Client: The target is the low molecular weight protein-tyrosine-phosphatase PtpB from Staphylococcaceae: MRIIFVCTGNTCRSPLAESIAKQYMPDIEIESRGIFAMDGAPVSAHSMDILKSKGYPEPDSAQSLGDGVNEADLILTMTREHQQIIQSMDPDVHNVFTLNEYVGLDGDIADPIGGSKATYEKAFEQIDHAVRLLSKKLENEQ

The starting binder is a nanobody, with both chains numbered sequentially: QVQLQESGGGLVQPGGSLRLSCAASGTAISSLLLGWYRQAPGKERELVASISTRGRTGYAESVEGRFTISRDNVKNTLYLQMNSLKPEDTAMYYCRDFQSGSWGQGTQVTVSS

The two are predicted to dock like this:
């Protein structure tokens, strides 16, 4: 099984989701991408610091989603807008959901860019909660 | 900061056509992930069409085959060509820069029978 987490730049939110998911689901192939990523851009310092402080795996630099959407079993976006853009460009793709929707939560995971470390910690907590539910959901579907 | 200004809306009969424009300033349009959204009375804004920095386009199912998104990098302008218009296409139309989250002020499209 291969899961791709998606946000805009692949520097703030989806790297958090990737790293958290690798911790909870080490046997699942986990990646992250950005719809508008600059390949090689570094993960945000606040996101990296949070992951390091909690002992999570460190993500690689940003990568664009490109045509990789067709090679994943599950695509989980941070926002509904991300989902809509992906579906509009690849209308035959049916495995694209927001992370929150997929696990039965409401709303979007807001972009913390430009915010304080506390803003990033809030995004981390939202993602951690959702990924924990994802782990349980996928375990029950085996 | 990118600034977006829509124009080209109006009143049109069913089956007619309109071309919407969105003039961008502050940033080159070729570097943006852009979309057209619409909001009908009492409904949420919905994505209608999008165009990536590399020119890849996407459309909502409801407009596929009738609407065409394009851009002119020289004029720094995004377009939405709308053909075979239906009453359900009546809405306020907005352009959006997905990266910055910026919106235009909107242009009204009314399709009346």
């Amino acid at each position: 099984m291969r899961i791709i987490f998606v946000c805009t730049g692949n520097t703030c939110r989806s790297p958090l989701a990737e790293s958290i998911a690798k911790q909870y689901m080490p046997d699942i192939e986990i990646e992250s991408r950005g719809i508008f990523a600059m390949d090689g851009a570094p993960v945000s310092a606040h996101s990296m610091d949070i992951l390091k402080s909690k002992g999570y795996p460190e993500p690689d630099s940003a990568q664009s989603l490109g045509d990789g959407v067709n090679e994943a079993d599950l695509i989980l976006t941070m926002t509904r807008e991300h989902q809509q853009i992906i579906q509009s460009m690849d209308p035959d793709v049916h495995n694209v959901f927001t992370l929150n929707e997929y696990v039965g939560l409401d709303g979007d995971i807001a972009d913390p860019i430009g915010g304080s470390k506390a803003t990033y910690e809030k995004a981390f907590e939202q993602i951690d909660h959702a990924v924990r539910l994802l782990s349980k959901k996928l375990e029950n579907e085996q | 900061q990118v600034q977006l200004q829509e124009s080209g809306g109006g009143l049109v009969q069913p089956g007619g056509s309109l071309r919407l424009s969105c003039a961008a300033s502050g940033t080159a349009i070729s570097s943006l992930l852009l979309g057209w959204y619409r909001q009908a009375p009492g409904k949420e804004r919905e994505l209608v069409a999008s165009i990536s920095t590399r020119g890849r386009t996407g459309y909502a199912e409801s407009v596929e085959g009738r609407f065409t998104i394009s851009r002119d990098n020289v004029k720094n302008t995004l377009y939405l060509q709308m053909n075979s218009l239906k009453p359900e296409d009546t809405a306020m139309y907005y352009c959006r820069d997905f990266q910055s989250g910026s919106w235009g002020q909107g242009t009204q499209v009314t399709v009346s029978s």

Consultant: Every structure and binding effect here is a model prediction, and none is an experimental measurement.

Client: Should F98W, in the binder's CDR3, bind worse than the starting design?

Consultant: Yes, it is predicted to bind worse. Tryptophan is a larger aromatic side chain, but neither version has a reliable placement on the target, so contacts cannot explain the drop. The starting design remains the baseline.

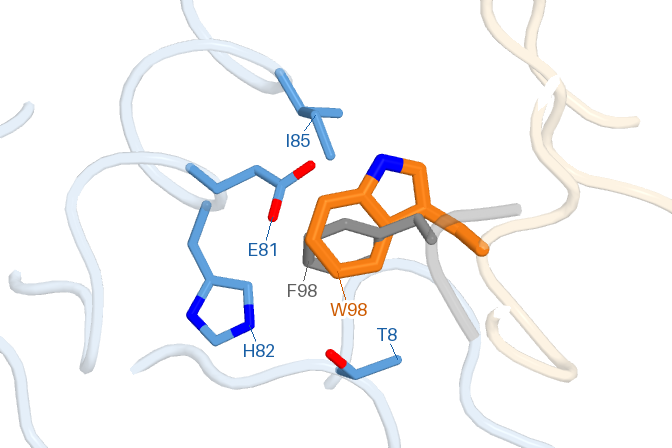
F98W near target T8, E81, H82 and I85, with the old side chain gray, the new one orange and target residues blue. Throughout, dashed lines are the polar contacts of just the one model drawn; only those that persist from model to model count as bonds in the text.

Client: True or false: S50Y, in CDR2, would boost affinity.

Consultant: False; predicted affinity goes down. A small polar side chain becomes a bulky ring, and the binder's position remains too uncertain to say why that hurts.

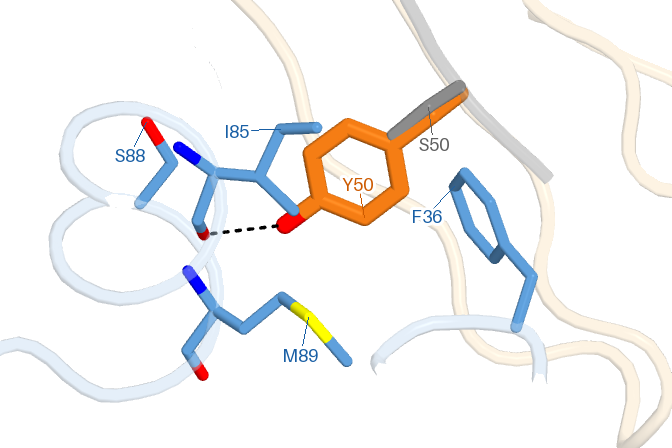
S50Y near target F36, I85, S88 and M89, with the old binder laid onto the new pose.

Client: Is G58T+R96N+Q99L an upgrade or a downgrade?

Consultant: A predicted downgrade. CDR2 loses a flexible glycine, while CDR3 loses a positive charge and gains a hydrophobic side chain. With no dependable pose, I cannot single out a cause.

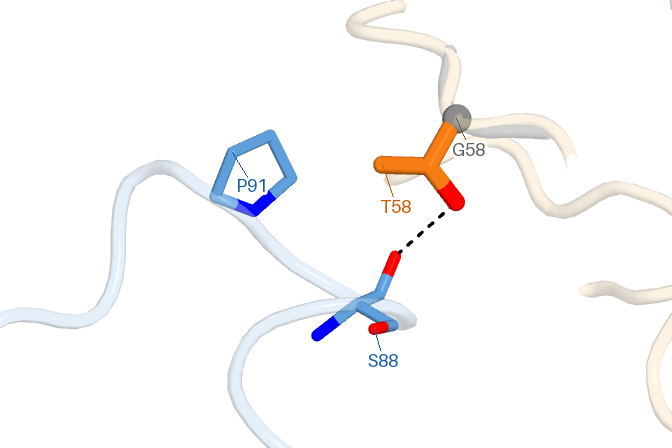
G58T near target S88 and P91, with the old binder laid onto the new pose.

Client: Will R56N let the binder engage the target more strongly?

Consultant: No, less strongly, according to the model. This CDR2 side chain becomes shorter and neutral, but there are no trustworthy contacts to compare.

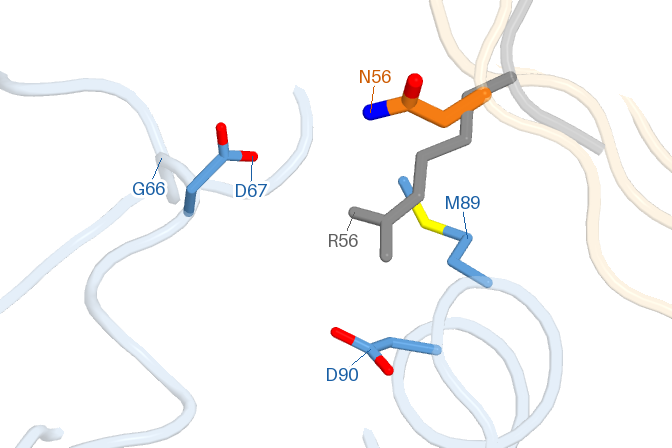
R56N near target G66, D67, M89 and D90.

Client: What happens if we go with R96H+F98V+Q99F?

Consultant: Predicted binding gets weaker. CDR3 gives up its arginine and has its phenyl ring moved along by one position. The docking stays unresolved, leaving the loss unexplained.

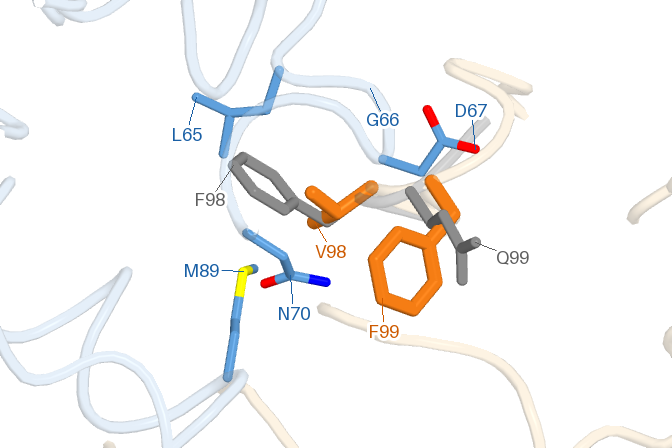
F98V and Q99F near target L65, G66, D67, N70 and M89, with the old binder laid onto the new pose.

Client: Should T57Y+G58Y+F98Y bind worse than the baseline?

Consultant: Yes, that is the prediction. Tyrosines are common in antibody interfaces, yet adding them to CDR2 and CDR3 here produces no convincing binding mode, and their effects cannot be separated.

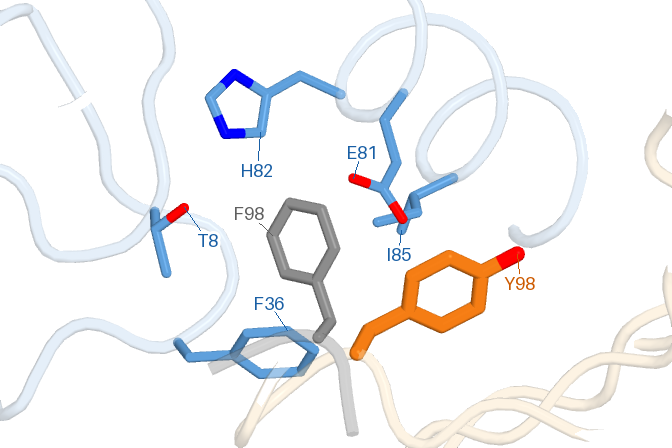
F98Y near target T8, F36, E81, H82 and I85.

Client: True or false: R56L would raise affinity.

Consultant: False; computed affinity falls. Both neutral replacements, leucine and asparagine, fare worse than arginine, so the charge may matter. Without a credible pose, that is only a guess, and the starting design is still the baseline.

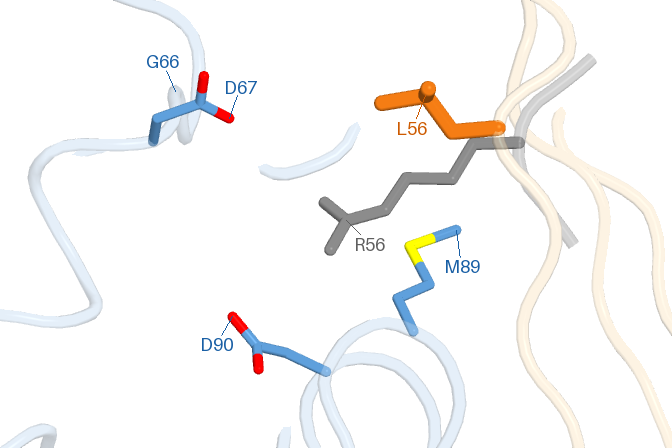
R56L near target G66, D67, M89 and D90.

Client: Is S50P an upgrade or a downgrade?

Consultant: A large predicted upgrade, and it becomes the baseline. The binder now has a well-defined position, with P50 nestled against I85, S88 and M89 on a target helix. Proline is compact and nonpolar, and it restricts the backbone. I infer that it suits this largely hydrophobic patch better than polar serine or bulky tyrosine does.

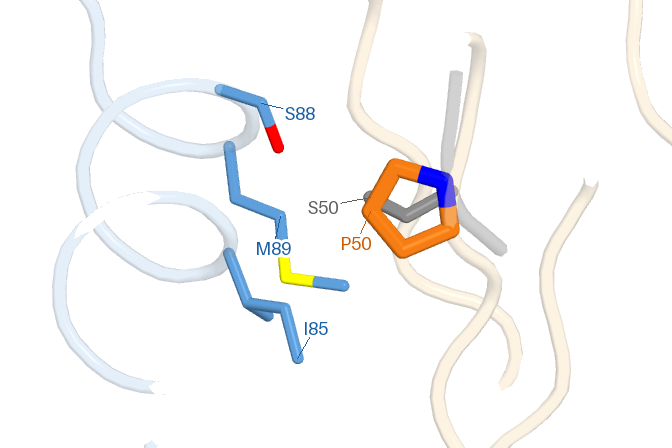
S50P near target I85, S88 and M89.

Client: Will R56K make the binder engage more strongly?

Consultant: No, about as strongly in the prediction. R56 forms salt bridges with target D67 and D90 and a hydrogen bond to the backbone of target G66. Lysine keeps only the D90 bridge, but also rests against target M89. Either that compensates or the lost contacts contribute little. The baseline keeps arginine.

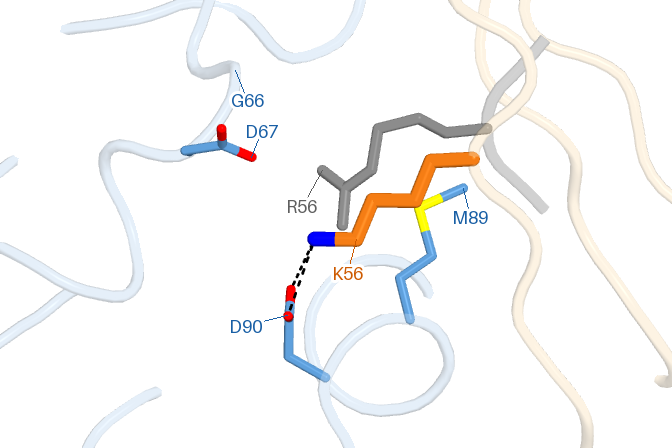
R56K near target G66, D67, M89 and D90.

Client: What happens with L32V, in CDR1?

Consultant: Modelled binding weakens. L32 just grazes target F36, and the shorter valine has no lasting contact with the target. The binder's R56 also loses its hydrogen bond to target G66. Leucine may help position the loops, though such a light contact hardly explains the result. L32 stays.

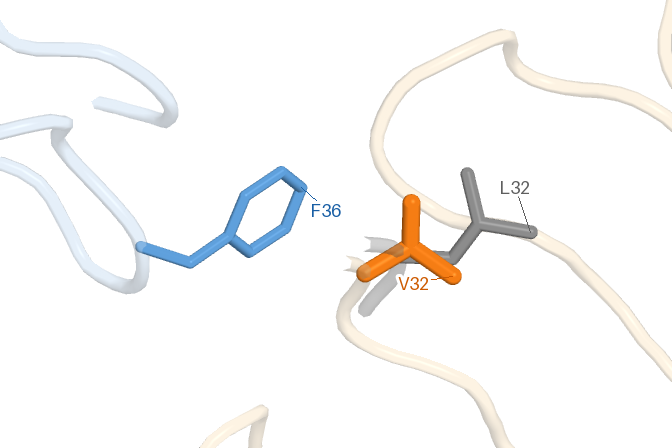
L32V near target F36.

Client: Should L33P, next door, bind worse than the baseline?

Consultant: No, it is expected to bind better, so we carry it forward. L33 lies against target I35 and F36, whereas proline keeps only F36. The binder's S52 and F98 now meet that ring too, while its T53 and Q99 leave it and P50 loses target S88. The smaller, stiffer residue probably lets the loops settle more favorably around target F36.

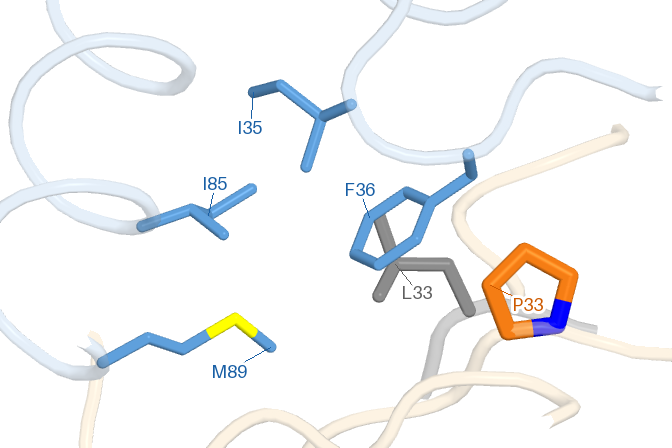
L33P near target I35, F36, I85 and M89.

Client: True or false: G58T by itself would boost affinity.

Consultant: False; predicted affinity drops sharply. G58 in CDR2 only brushes target S88 and M89, and with threonine the model can no longer place the binder reliably. Glycine may allow a close approach that a branched side chain obstructs. We keep it.

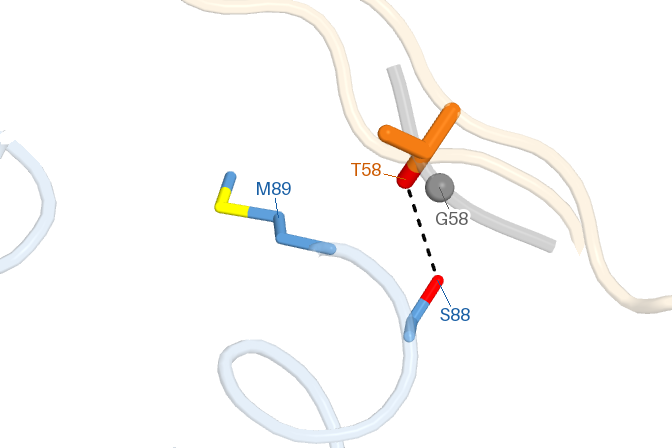
G58T near target S88 and M89.

Client: With P33 in the baseline, is R56K an upgrade or a downgrade?

Consultant: Neither; the model sees a sideways move. Here arginine already lies along target M89 and pairs with target D90, and lysine does the same. Both offer a long hydrocarbon stem with a positive tip, which likely makes them interchangeable. The baseline is unchanged.

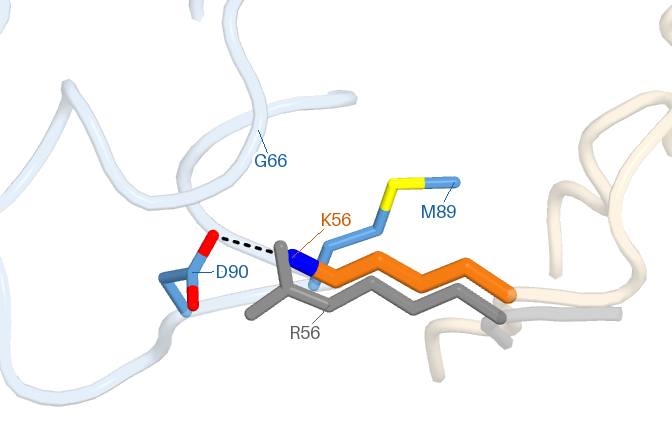
R56K near target G66, M89 and D90.

Client: Will T53M+R54K+R56K give stronger engagement?

Consultant: Yes, stronger in the prediction, and all three CDR2 changes enter the baseline. T53 has no stable target contact, while the longer, hydrophobic M53 reaches target F36. Position 54 stays clear of the target either way, and K56 preserves the contacts with target M89 and D90. Since R56K alone makes little difference, methionine is a plausible source of the gain, but its effect is not separated from that of R54K.

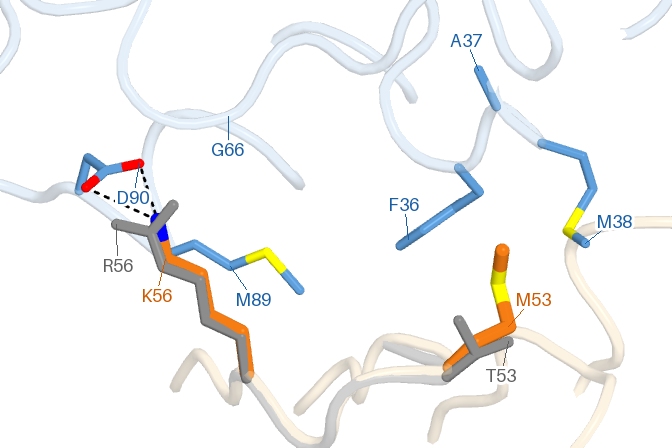
R56K and T53M near target F36, A37, M38, G66, M89 and D90.

Client: What happens if we go with S52T+K56S+G58N?

Consultant: Predicted binding gets much weaker, so we discard it. In the baseline, S52 touches target F36, K56 engages target M89 and D90, and G58 skims the target helix. After the changes, no reliable pose remains. Serine cannot form a salt bridge, and the other replacements add bulk close to the target. Any of these could contribute.

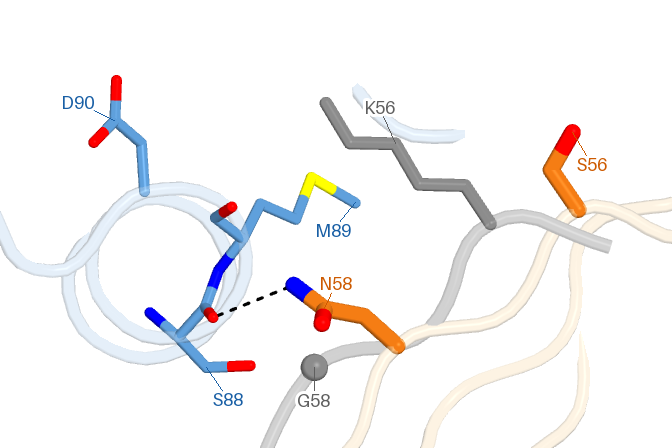
G58N and K56S near target S88, M89 and D90.

Client: Should S52G+Y59F+F98T bind worse than the baseline?

Consultant: Yes, worse by the model's estimate, and we leave it behind. F98 spans target F36, E81 and I85, while threonine reaches only F36. Glycine at 52 turns packing against target F36 into glancing contacts with F36 and M89. F59 retains the hydrogen bond to target S88, which joins backbone to backbone and needs no tyrosine hydroxyl. The binder's M53 gains target M38, but reduced packing at 52 and 98 may outweigh that. None of the changes is isolated.

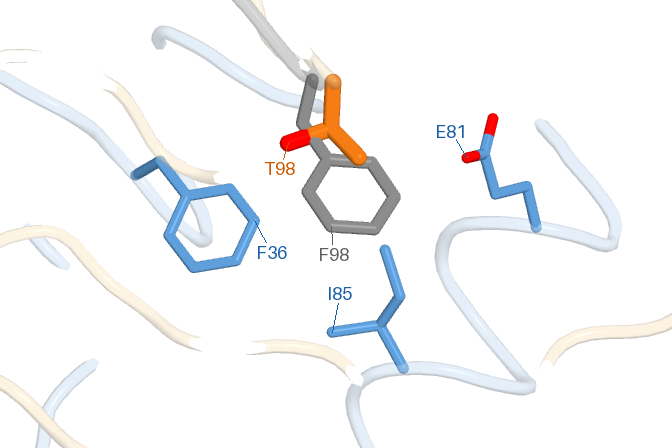
F98T near target F36, E81 and I85.

Client: True or false: P33F would boost affinity.

Consultant: False; expected affinity goes down, so proline stays. Phenylalanine reaches target I35, I85 and M89 but gives up F36. The binder's S52 also loses target F36, while Q99 regains it, partly echoing the arrangement with leucine. Both larger residues seem to disturb the fit around that ring, even though they reach other hydrophobic residues.

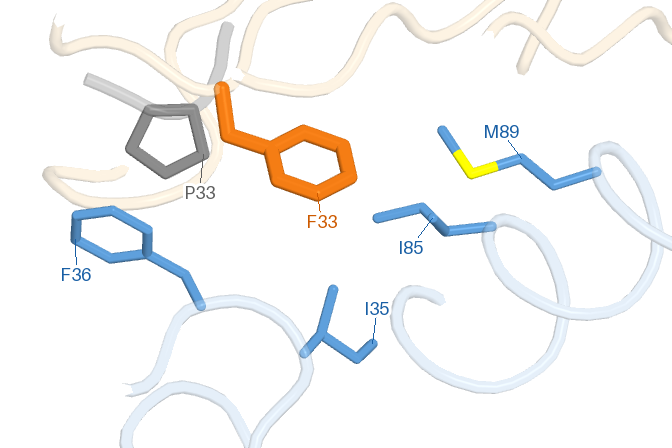
P33F near target I35, F36, I85 and M89.

Client: Is G58A an upgrade or a downgrade?

Consultant: A large predicted downgrade. Alanine sits more firmly against target S88 and M89 than glycine does, and the binder's R96 gains packing against target E81. However, P50 loses target I85, and Y59 loses its backbone hydrogen bond to target S88. Even a methyl group appears to shift the binder on this helix, which fits the poor showing of every design that replaces G58.

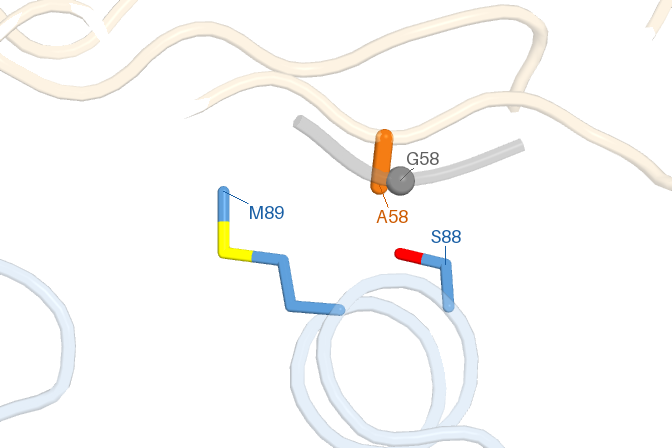
G58A near target S88 and M89.

Client: Which design comes out best overall?

Consultant: The one carrying L33P+S50P+T53M+R54K+R56K. It is predicted to bind far better than the start, with a confidently modelled interface. Its sequence is: QVQLQESGGGLVQPGGSLRLSCAASGTAISSLPLGWYRQAPGKERELVAPISMKGKTGYAESVEGRFTISRDNVKNTLYLQMNSLKPEDTAMYYCRDFQSGSWGQGTQVTVSS

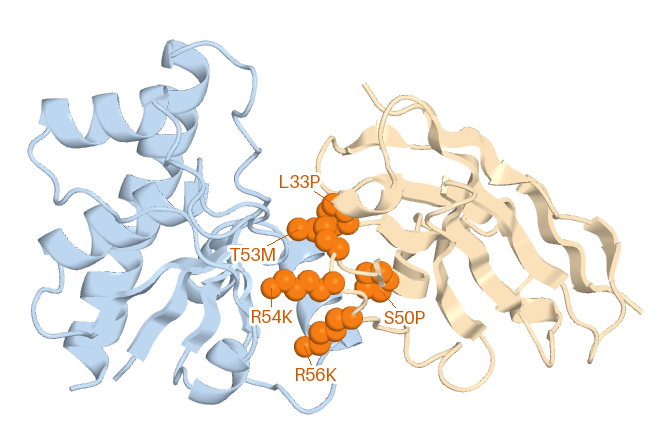
The whole final complex, with the target pale blue, the binder pale orange and side chains that differ from the start as orange spheres.

Client: So what does this target want from a binder?

Consultant: The predictions favor a close, mostly nonpolar fit around F36 in a target loop and I85 and M89 on a target helix. The binder surrounds target F36 with compact P33 and S52, flexible M53 and aromatic F98, which also reaches target E81 and I85. P50 covers target I85 and M89, and framework L47 lies against target Q84 and I85. The two prolines are the best-supported gains, since each helps as a single change.

Polar contacts border that core. The predictions favor a long, positive side chain at binder position 56, lysine or arginine, to pair with target D90. Target E81 takes a salt bridge from the binder's R96 and a hydrogen bond from framework Y37, though neither is tested alone. Glycine is favored at binder position 58, apparently leaving room for the backbone of Y59 to bond with target S88.

On the binder, the predictions argue against any side chain at 58, bulky residues at 33 or 50, shortening L32 and removing the charge at 56. More tentatively, they also discourage giving up the phenylalanine at 98.